Researcher: The target is a PASTA domain-containing protein from Bacteroidales, or possibly one domain of it: MKRKFQNYGGDRHCTTMPPVKVTGGFTLNPAQTNLTAGAVVPFGTLAYVDEATRLATLIKSARVVAIAGDTKKVTLEADEFSKPLFIVGDIVAKDLAATLAVCPKITAVANTEAGVQITLNKAIEGLTVGDALFEVVANEANVKLVAEPNSITIGEGSDAEIKEELADTGIDVTRDSGNGEVYARRVPPVPATLMEGSLLKGTKVSYTNSR

The starting design is a 94-residue minibinder: SRAYERTLRRYARELLAAVREEHPAISEETVSALLERIVREHRLGGGEMSGDVAVQFLAVLQDDEADQERLAASPRLKERAAEVVAAWLAALSQ

The predicted pose of the binder on its target:
């Protein structure tokens, strides 16, 4: 019996079976200038891909694992294989129904032993450990995601590293988890409003809460 | 490019003049960062109501809550910001 090299789910083992990779891959949208060269896109990052332009826009999200007594400092889940993509200047929300006026901007980002700590210019009312934070942009007086996702990223390590030029950064995605499922707890969080049952809305990407 | 940077500085100074009537200490760099954020959001998904959005983004960028509320509530700033942002986006489309 031959041993086969398999690279599904990556080093974090994010899927139960190999997902269906979109042929040809995509390039990061150069207009998304709030991405850091050298950062690694976590496996399972929500993305909007445009088939005509072959550009991918990333949706940033992460889980809260601690909130300081000064409620403006929030620690986000991170490990060796998955670090939040947030940078200074990003505007974040826990609730996509929020108005733009209540959403803080990130004023600092620091690595800590407990995760990635962000500092906000104002507190997010009602934020608790276990909540998700999402990068948001204006939707008139309200907010929305940077794009409505239609896929998730599936590269990892050097295959998912953001290059100095975004236009040189190739990224692979899936719209179909295939015969398997994505481990929801091992990938960046998805807004509840984008879930249809276990599926990412408008895709065949199925999530499981099993370990 | 140099043409982009020159155009950005022009529109940043136009908006800055209006903002400084209500917030004299605001920097040209803060206003430039606002215009660059508007370009990013426009290119990624586009949106309407750019003037109101520009004023609310400017307000969110302030650390002082009283400054945030003052800027967000200015009808004159909203009107001027809408003019500058529309002209800025139009210039970038050409």
């Amino acid at each position: 019996m031959k041993r086969k090299f398999q690279n599904y789910g990556g080093d974090r083992h994010c899927t139960t079976m190999p997902p269906v990779k979109v042929t040809g891959g995509f390039t990061l949208n150069p207009a998304q200038t709030n991405l850091t060269a050298g950062a690694v896109v976590p496996f399972g990052t929500l993305a909007y891909v445009d088939e005509a332009t072959r550009l991918a826009t990333l949706i940033k999200s992460a889980r809260v694992v601690a909130i300081a007594g000064d409620t403006k400092k929030v620690t986000l889940e991170a490990d060796e294989f998955s670090k939040p993509l947030f940078i200074v200047g990003d505007i974040v929300a826990k609730d996509l129904a929020a108005t733009l006026a209540v959403c803080p901007k990130i004023t600092a980002v620091a690595n800590t032993e407990a995760g990635v700590q962000i500092t906000l210019n104002k507190a997010i009312e009602g934020l608790t450990v276990g909540d998700a934070l999402f990068e948001v942009v204006a939707n008139e007086a309200n907010v929305k995601l940077v794009a409505e996702p239609n896929s998730i990223t599936i590269g990892e390590g050097s295959d998912a590293e953001i290059k100095e030029e975004l236009a040189d950064t190739g990224i692979d995605v899936t719209r179909d988890s295939g015969n398997g499922e994505v481990y929801a707890r091992r990938v960046p969080p998805v807004p509840a409003t984008l879930m249809e049952g276990s599926l990412l809305k408008g895709t065949k990407v199925s999530y499981t809460n099993s370990r | 490019s140099r043409a982009y940077e020159r155009t950005l500085r022009r529109y940043a100074r136009e908006l800055l003049a209006a903002v400084r009537e209500e917030h004299p200490a605001i920097s040209e760099e803060t206003v430039s960062a606002l215009l660059e954020r508007i370009v990013r959001e426009h290119r990624l998904g586009g949106g309407e109501m750019s003037g109101d959005v520009a004023v609310q983004f400017l307000a969110v960028l302030q650390d002082d809550e009283a400054d945030q509320e003052r800027l967000a509530a200015s009808p004159r700033l909203k009107e001027r910001a809408a003019e500058v942002v529309a002209a800025w986006l139009a210039a970038l489309s050409q």

How does it sit?

Modeller: Every structure and outcome here comes from computation, with nothing measured. The binder mainly presents its second and third helices. On helix 2, Arg37 lies against target Ile91 and hydrogen-bonds to the backbone of target Gly89. Binder Arg40, Arg43 and Leu44 cover the target loop from Asn29 to Asn34, while Glu41 meets target Val137 and Ala138.

On helix 3, Val53 touches target Glu140, and Phe57 rests among target Ile91, Leu100 and Ala138. Farther along, binder Val60, Leu61, Gln62 and Gln68 supply hydrogen bonds around target Lys105, Asn121 and Lys122. This design is the current lead until a variant beats it.

Researcher: What happens with serine in place of Arg40?

Modeller: It comes out far behind in the prediction. Arginine lies along target Gln32 and Asn34, and with serine the binder has no reliable placement. Serine is probably too short to cover that polar loop.

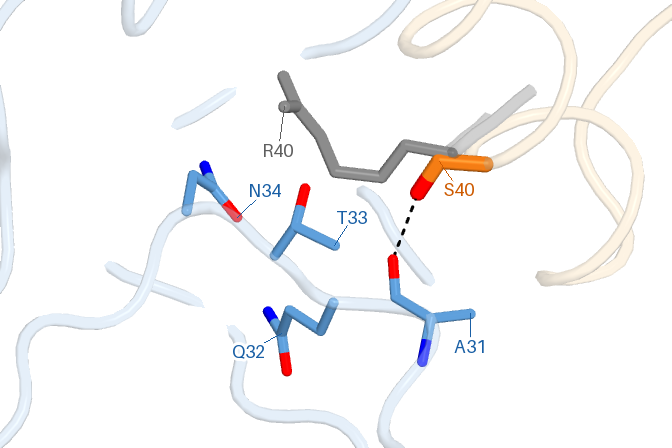
Serine in place of Arg40 near target Gln32 and Asn34, with the old side chain gray, the new one orange and target residues blue. Throughout, dashed lines are the polar contacts of just the one model drawn; some don't hold up in repeat predictions, and the text doesn't count them.

Researcher: And asparagine in place of Arg40?

Modeller: That is also expected to hurt greatly, leaving the docking uncertain. Asparagine and serine are both polar, so what seems to matter beside target Gln32 and Asn34 is arginine's reach or charge.

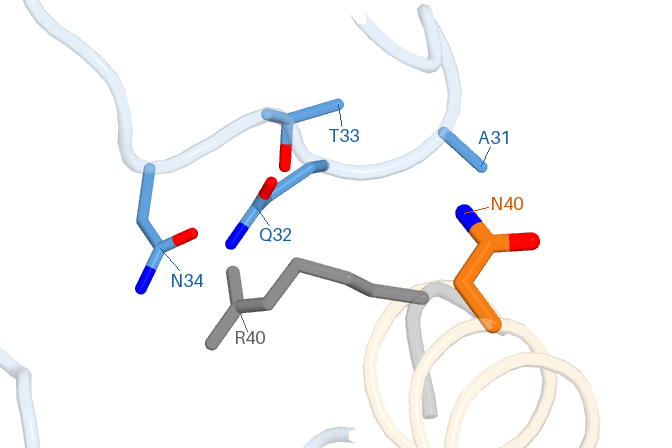
Asparagine in place of Arg40, beside target Ala31 through Asn34.

Researcher: What about tryptophan in place of Gly46?

Modeller: It is computed to be strongly unfavorable, and no convincing complex forms. This loop glycine has no regular target partner, so lost contacts cannot explain the result. The loop may need backbone angles that glycine adopts most easily.

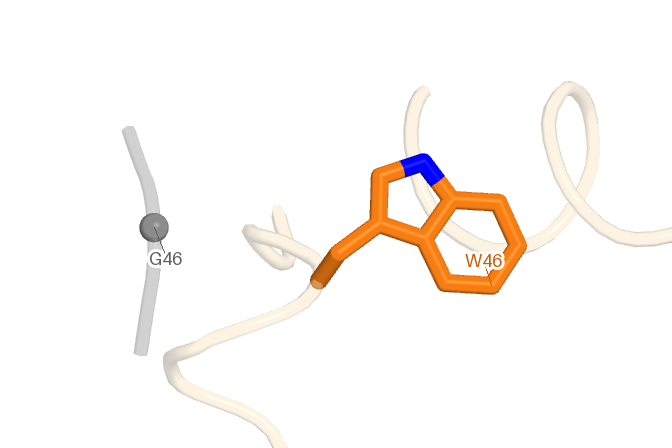
Tryptophan in place of Gly46, overlaid on the current lead's pose.

Researcher: Suppose we combine serine in place of Arg40, valine in place of Glu41 and aspartate in place of Leu61.

Modeller: The variant falls far behind in the prediction, with no dependable pose. Valine cannot reproduce Glu41's hydrogen bond to the backbone of target Ala138, and aspartate lacks the nonpolar bulk that Leu61 sets against target Lys105. But the serine is very unfavorable alone, so the other mutations cannot be judged.

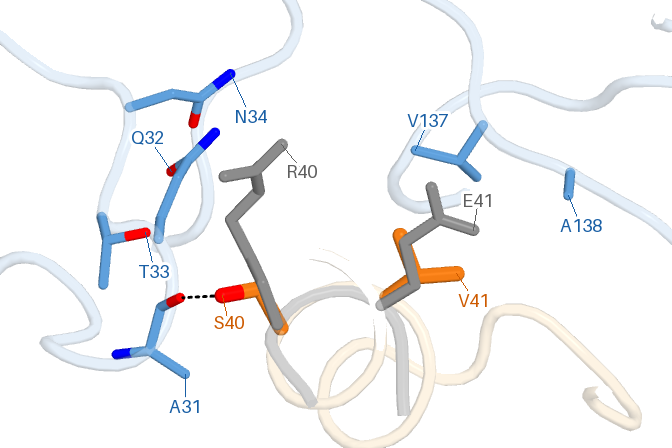
Serine in place of Arg40 and valine in place of Glu41, with target Gln32, Asn34, Val137 and Ala138.

Researcher: How does phenylalanine in place of Leu44 fare?

Modeller: It is expected to hurt badly. Leucine on helix 2 fits against target Asn29, Ala31 and Gln32, whereas the variant finds no clear seat. Both side chains are hydrophobic, which suggests that the ring's size or shape is the problem.

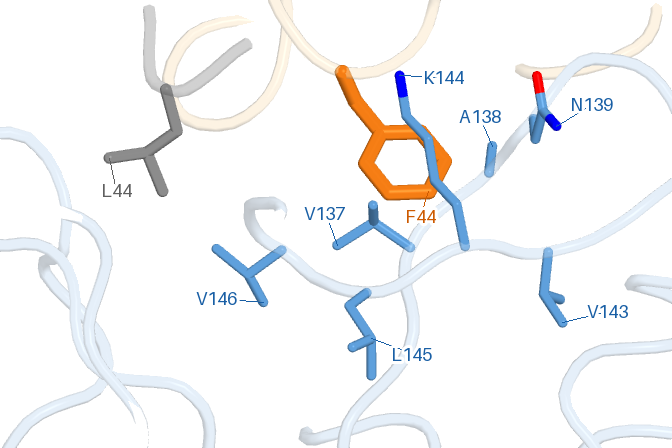
Phenylalanine in place of Leu44, overlaid on the current lead's pose near target Val137, Lys144 and Val146.

Researcher: And tyrosine in place of Gly46?

Modeller: This comes out far behind in the prediction, without a trustworthy placement. As with tryptophan, there is no steady contact to lose. The binder's loop may need glycine, or simply lack room for an aromatic ring.

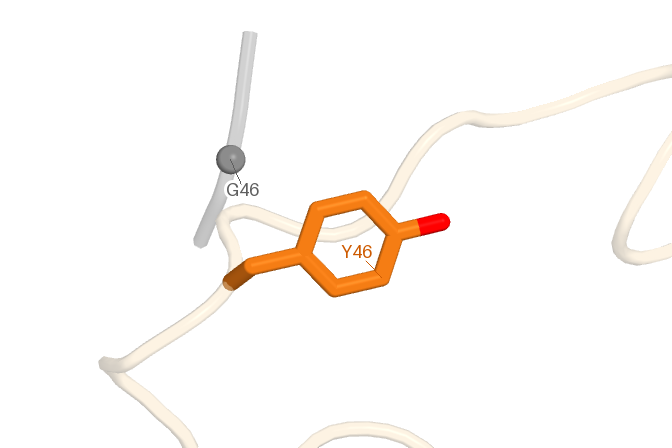
Tyrosine in place of Gly46, superimposed on the current lead's pose.

Researcher: What of isoleucine in place of Phe57, leucine in place of Asp63 and alanine in place of Gln68?

Modeller: Together they are computed to be highly unfavorable, and the docking becomes unclear. The variant gives up the ring against target Ile91, Leu100 and Ala138, and the helix 4 side chain that hydrogen-bonds to target Lys122. Asp63, in a binder loop, only grazes target Lys105 and Asn121. No single mutation can take the blame.

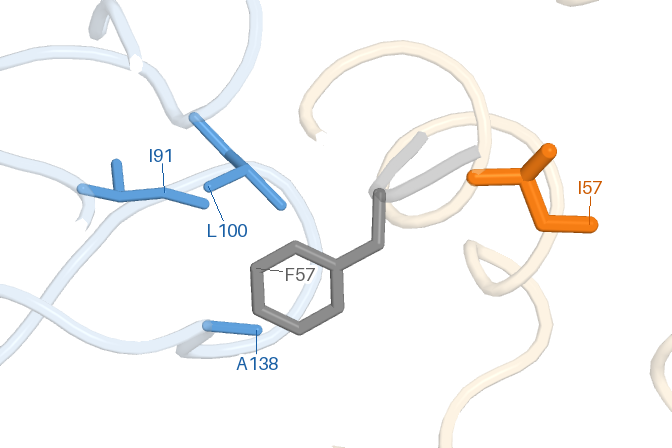
Isoleucine in place of Phe57, overlaid on the current lead's pose by target Ile91, Leu100 and Ala138.

Researcher: What does glutamate in place of Val60 do?

Modeller: It is expected to hurt severely, leaving no well-defined complex. Valine on helix 3 touches target Ile91 and makes a backbone hydrogen bond with target Asn121. Burying a charge against that isoleucine is probably costly.

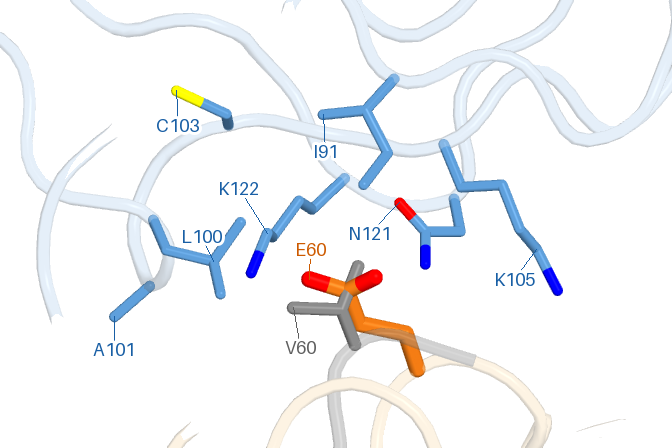
Glutamate in place of Val60, among target Ile91, Leu100, Ala101 and Asn121.

Researcher: Consider leucine in place of Glu41, isoleucine in place of Leu44 and isoleucine in place of Leu61.

Modeller: That set lands far behind in the prediction, with its position unresolved, so the starting design remains the current lead. It removes the glutamate that bonds to target Ala138 and reshapes the side chains facing target Ala31 and Lys105. Isoleucine branches closer to the backbone than leucine and may suit these helices less well, but the effects cannot be separated.

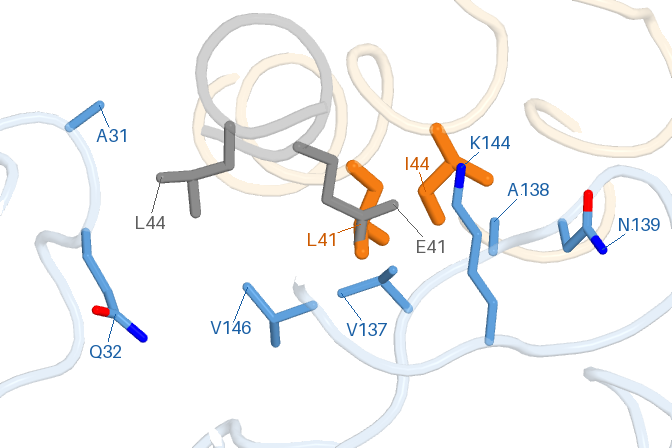
Isoleucine in place of Leu44 and leucine in place of Glu41, overlaid on the current lead's pose near target Ala31, Gln32, Val137 and Ala138.

Researcher: What about methionine in place of Gly45?

Modeller: It comes out ahead in the prediction and becomes the current lead. Glycine at this helix 2 position makes no lasting contact, while methionine reaches target Val137, Lys144 and Val146. Its flexible, nonpolar chain plausibly fills unused space, and it also favors a helix more than glycine does.

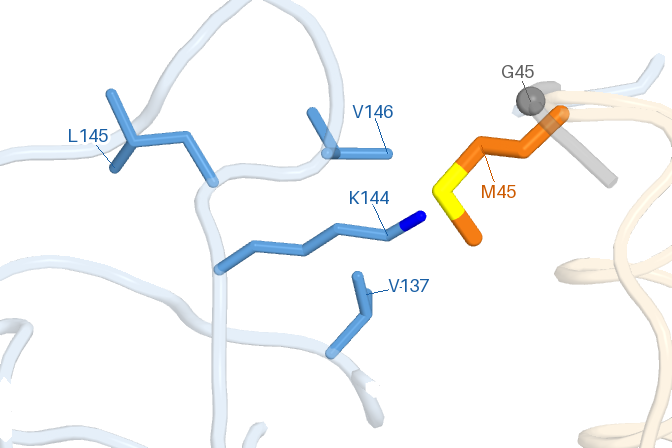
Methionine in place of Gly45, with target Val137, Lys144 and Val146.

Researcher: And tyrosine in place of Phe57?

Modeller: That is expected to help greatly, and it joins Met45 in the current lead. The ring still sits against target Ile91, Leu100 and Ala138, and now adds a hydrogen bond to the backbone of that alanine. Anchoring the hydroxyl apparently outweighs the contacts lost between binder Leu44 and target Val146, and between binder Met45 and target Lys144.

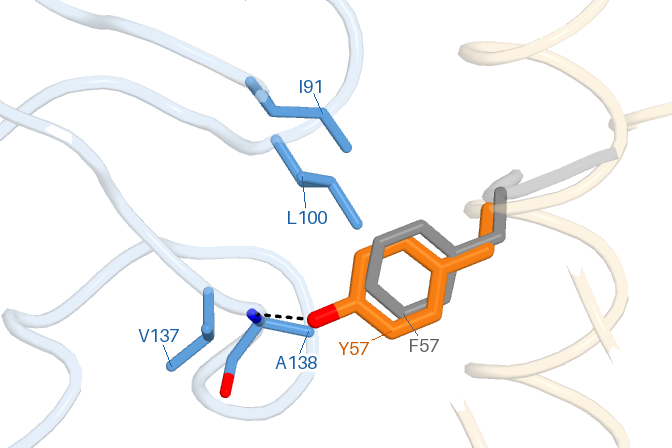
Tyrosine in place of Phe57, among target Ile91, Leu100, Val137 and Ala138.

Researcher: How does valine in place of Arg37 compare?

Modeller: It is computed to be unfavorable and is not kept. Arginine reaches from helix 2 to target Ile91 and the backbone of target Gly89. Valine holds on to neither, probably because it is short and its side chain cannot hydrogen-bond.

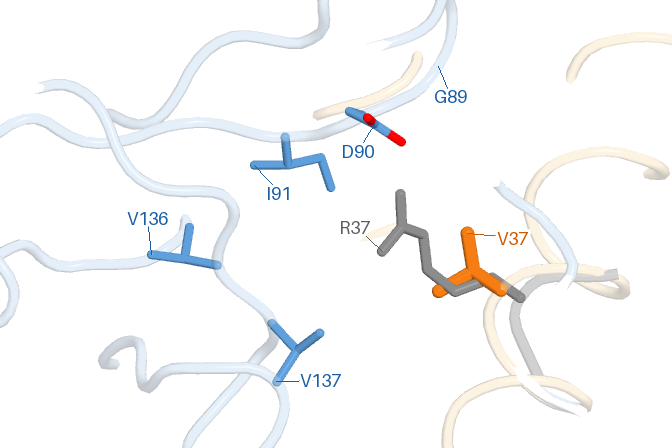
Valine in place of Arg37, near target Gly89, Asp90 and Ile91.

Researcher: And lysine in place of Arg37?

Modeller: Lysine also comes out behind in the prediction. It keeps the charge, but only brushes target Ile91 and loses the bond to target Gly89. Positive charge alone seems insufficient to replace arginine's contacts.

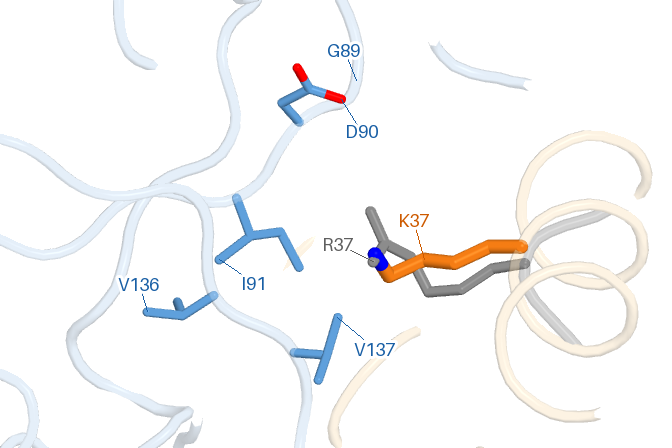
Lysine in place of Arg37, near target Gly89, Asp90 and Ile91.

Researcher: Take isoleucine in place of His23, glutamate in place of Ala33 and isoleucine in place of Arg37.

Modeller: The combination is computed to be favorable, and all three enter the current lead. Where Ala33 on helix 2 has no steady partner, Glu33 lies against target Lys105 and forms a salt bridge with it. Binder Ile37 gives up the bond to target Gly89 and just skims target Ile91. Binder position 23, in a loop, makes no consistent contact either way.

Elsewhere, binder Gln56 gains target Leu100 and Ala141, and binder Ala59 gains target Ala101. In exchange, Arg40 leaves target Gln32, Leu44 leaves target Asn29, and Leu61 loses its backbone hydrogen bond with target Lys105. The salt bridge is a plausible contributor, but this variant does not isolate it.

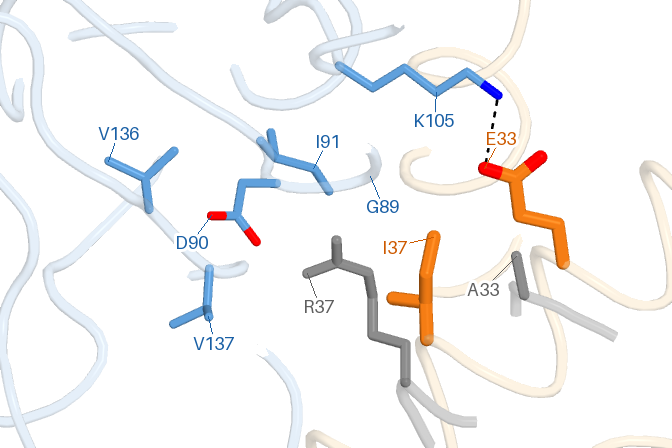
Isoleucine in place of Arg37 and glutamate in place of Ala33, with target Gly89, Ile91 and Lys105.

Researcher: What happens with glutamine in place of Glu33?

Modeller: It is expected to hurt, so glutamate stays. Glutamine is similar in size but neutral, and the salt bridge gives way to a glancing contact with target Lys105. This supports the idea that the negative charge matters.

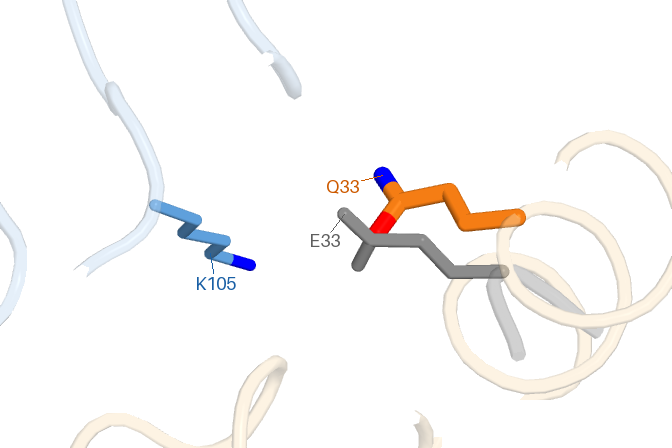
Glutamine in place of Glu33, beside target Lys105.

Researcher: What about lysine in place of Ile37?

Modeller: The prediction puts it behind the current lead. Lysine makes fuller contact with target Ile91, and binder Arg40 and Leu44 regain target Gln32 and Asn29, respectively. However, binder Glu33 no longer lies snugly against target Lys105, and binder Gln56 loses target Leu100 and Ala141. The local gain may cost a better fit elsewhere.

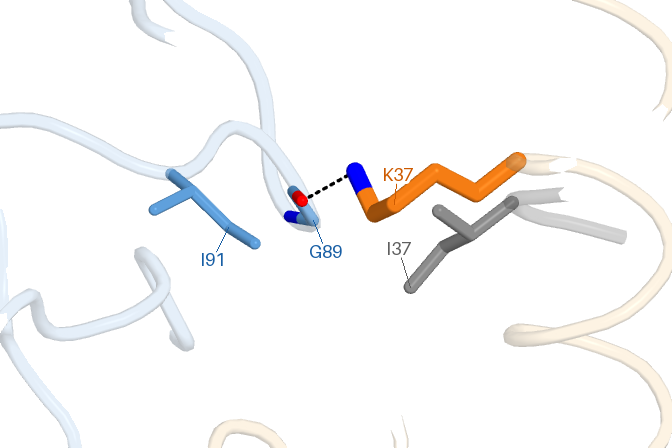
Lysine in place of Ile37, with target Gly89 and Ile91.

Researcher: And methionine in place of Tyr57?

Modeller: That is computed to be very unfavorable, so tyrosine stays. Methionine scarcely reaches target Leu100 and loses target Ile91 and Ala138, including the hydrogen bond. Binder Arg43 and Leu61 pick up contacts, but the Glu33 salt bridge breaks and Leu44 leaves target Ala31. A flexible chain seems a poor substitute for a ring here.

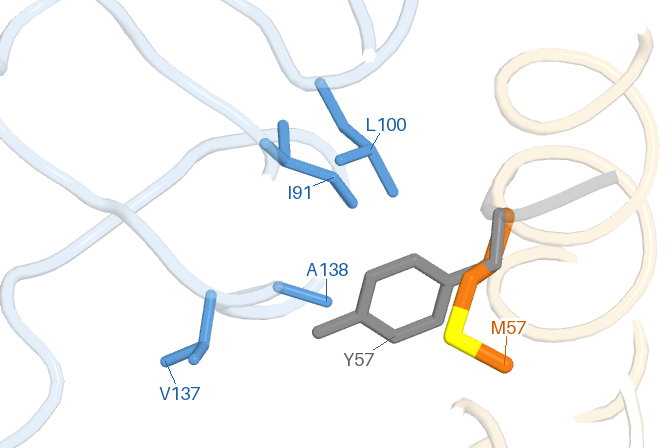
Methionine in place of Tyr57, among target Ile91, Leu100 and Ala138.

Researcher: How about leucine in place of Gln56, isoleucine in place of Ala59 and tryptophan in place of Gln68?

Modeller: The variant comes out about level in the prediction, and the current lead stands. On helix 3, Leu56 keeps target Leu100 and Ala141, and Ile59 keeps the backbone hydrogen bond with target Lys122, but both lose target Ala101. Trp68 on helix 4 settles against that alanine, which glutamine only grazes. Other contacts shift too, with binder Tyr57 losing target Leu100 and Arg40 regaining target Gln32. Gains and losses may cancel.

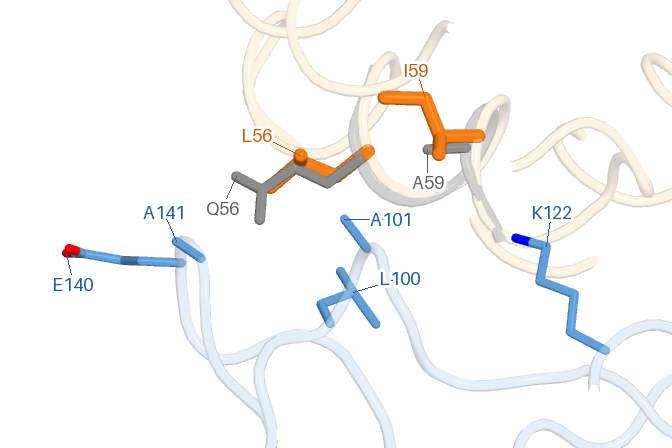
Leucine in place of Gln56 and isoleucine in place of Ala59, with target Leu100, Ala101, Lys122 and Ala141.

Researcher: Which design is best overall?

Modeller: The one carrying Ile23, Glu33, Ile37, Met45 and Tyr57, which has a confidently modelled interface and comes out far ahead of the start in the prediction: SRAYERTLRRYARELLAAVREEIPAISEETVSELLEIIVREHRLMGGEMSGDVAVQYLAVLQDDEADQERLAASPRLKERAAEVVAAWLAALSQ

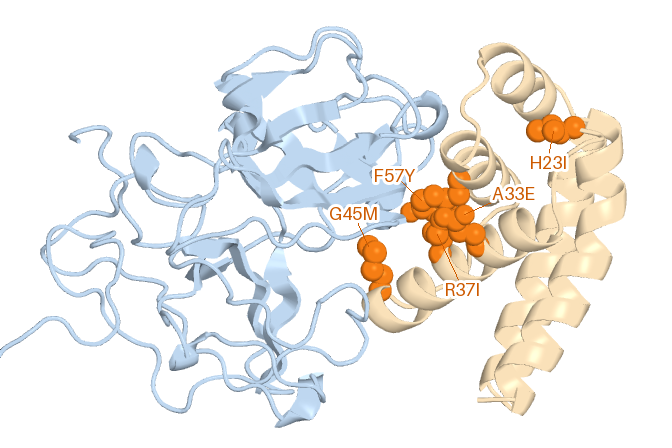
The whole final complex, with the target pale blue, the binder pale orange and side chains that differ from the start as orange spheres.

Researcher: So what does this target want from a binder?

Modeller: On helix 3, the predictions favor an aromatic ring at position 57 against target Ile91, Leu100 and Ala138, preferably tyrosine with its added hydrogen bond. They also favor a compact nonpolar residue at 60, in a stretch that makes backbone hydrogen bonds with target Asn121 and Lys122. On helix 2, they favor a negative charge at 33 facing target Lys105, arginine at 40 and leucine at 44 along the target loop around Gln32, and methionine at 45 against target Val137.

They disfavor short polar side chains at binder position 40, lysine at 37, phenylalanine at 44, aromatic rings in place of Gly46, methionine at 57 and glutamate at 60. Adding hydrophobic bulk at 56, 59 and 68 together brings no predicted gain.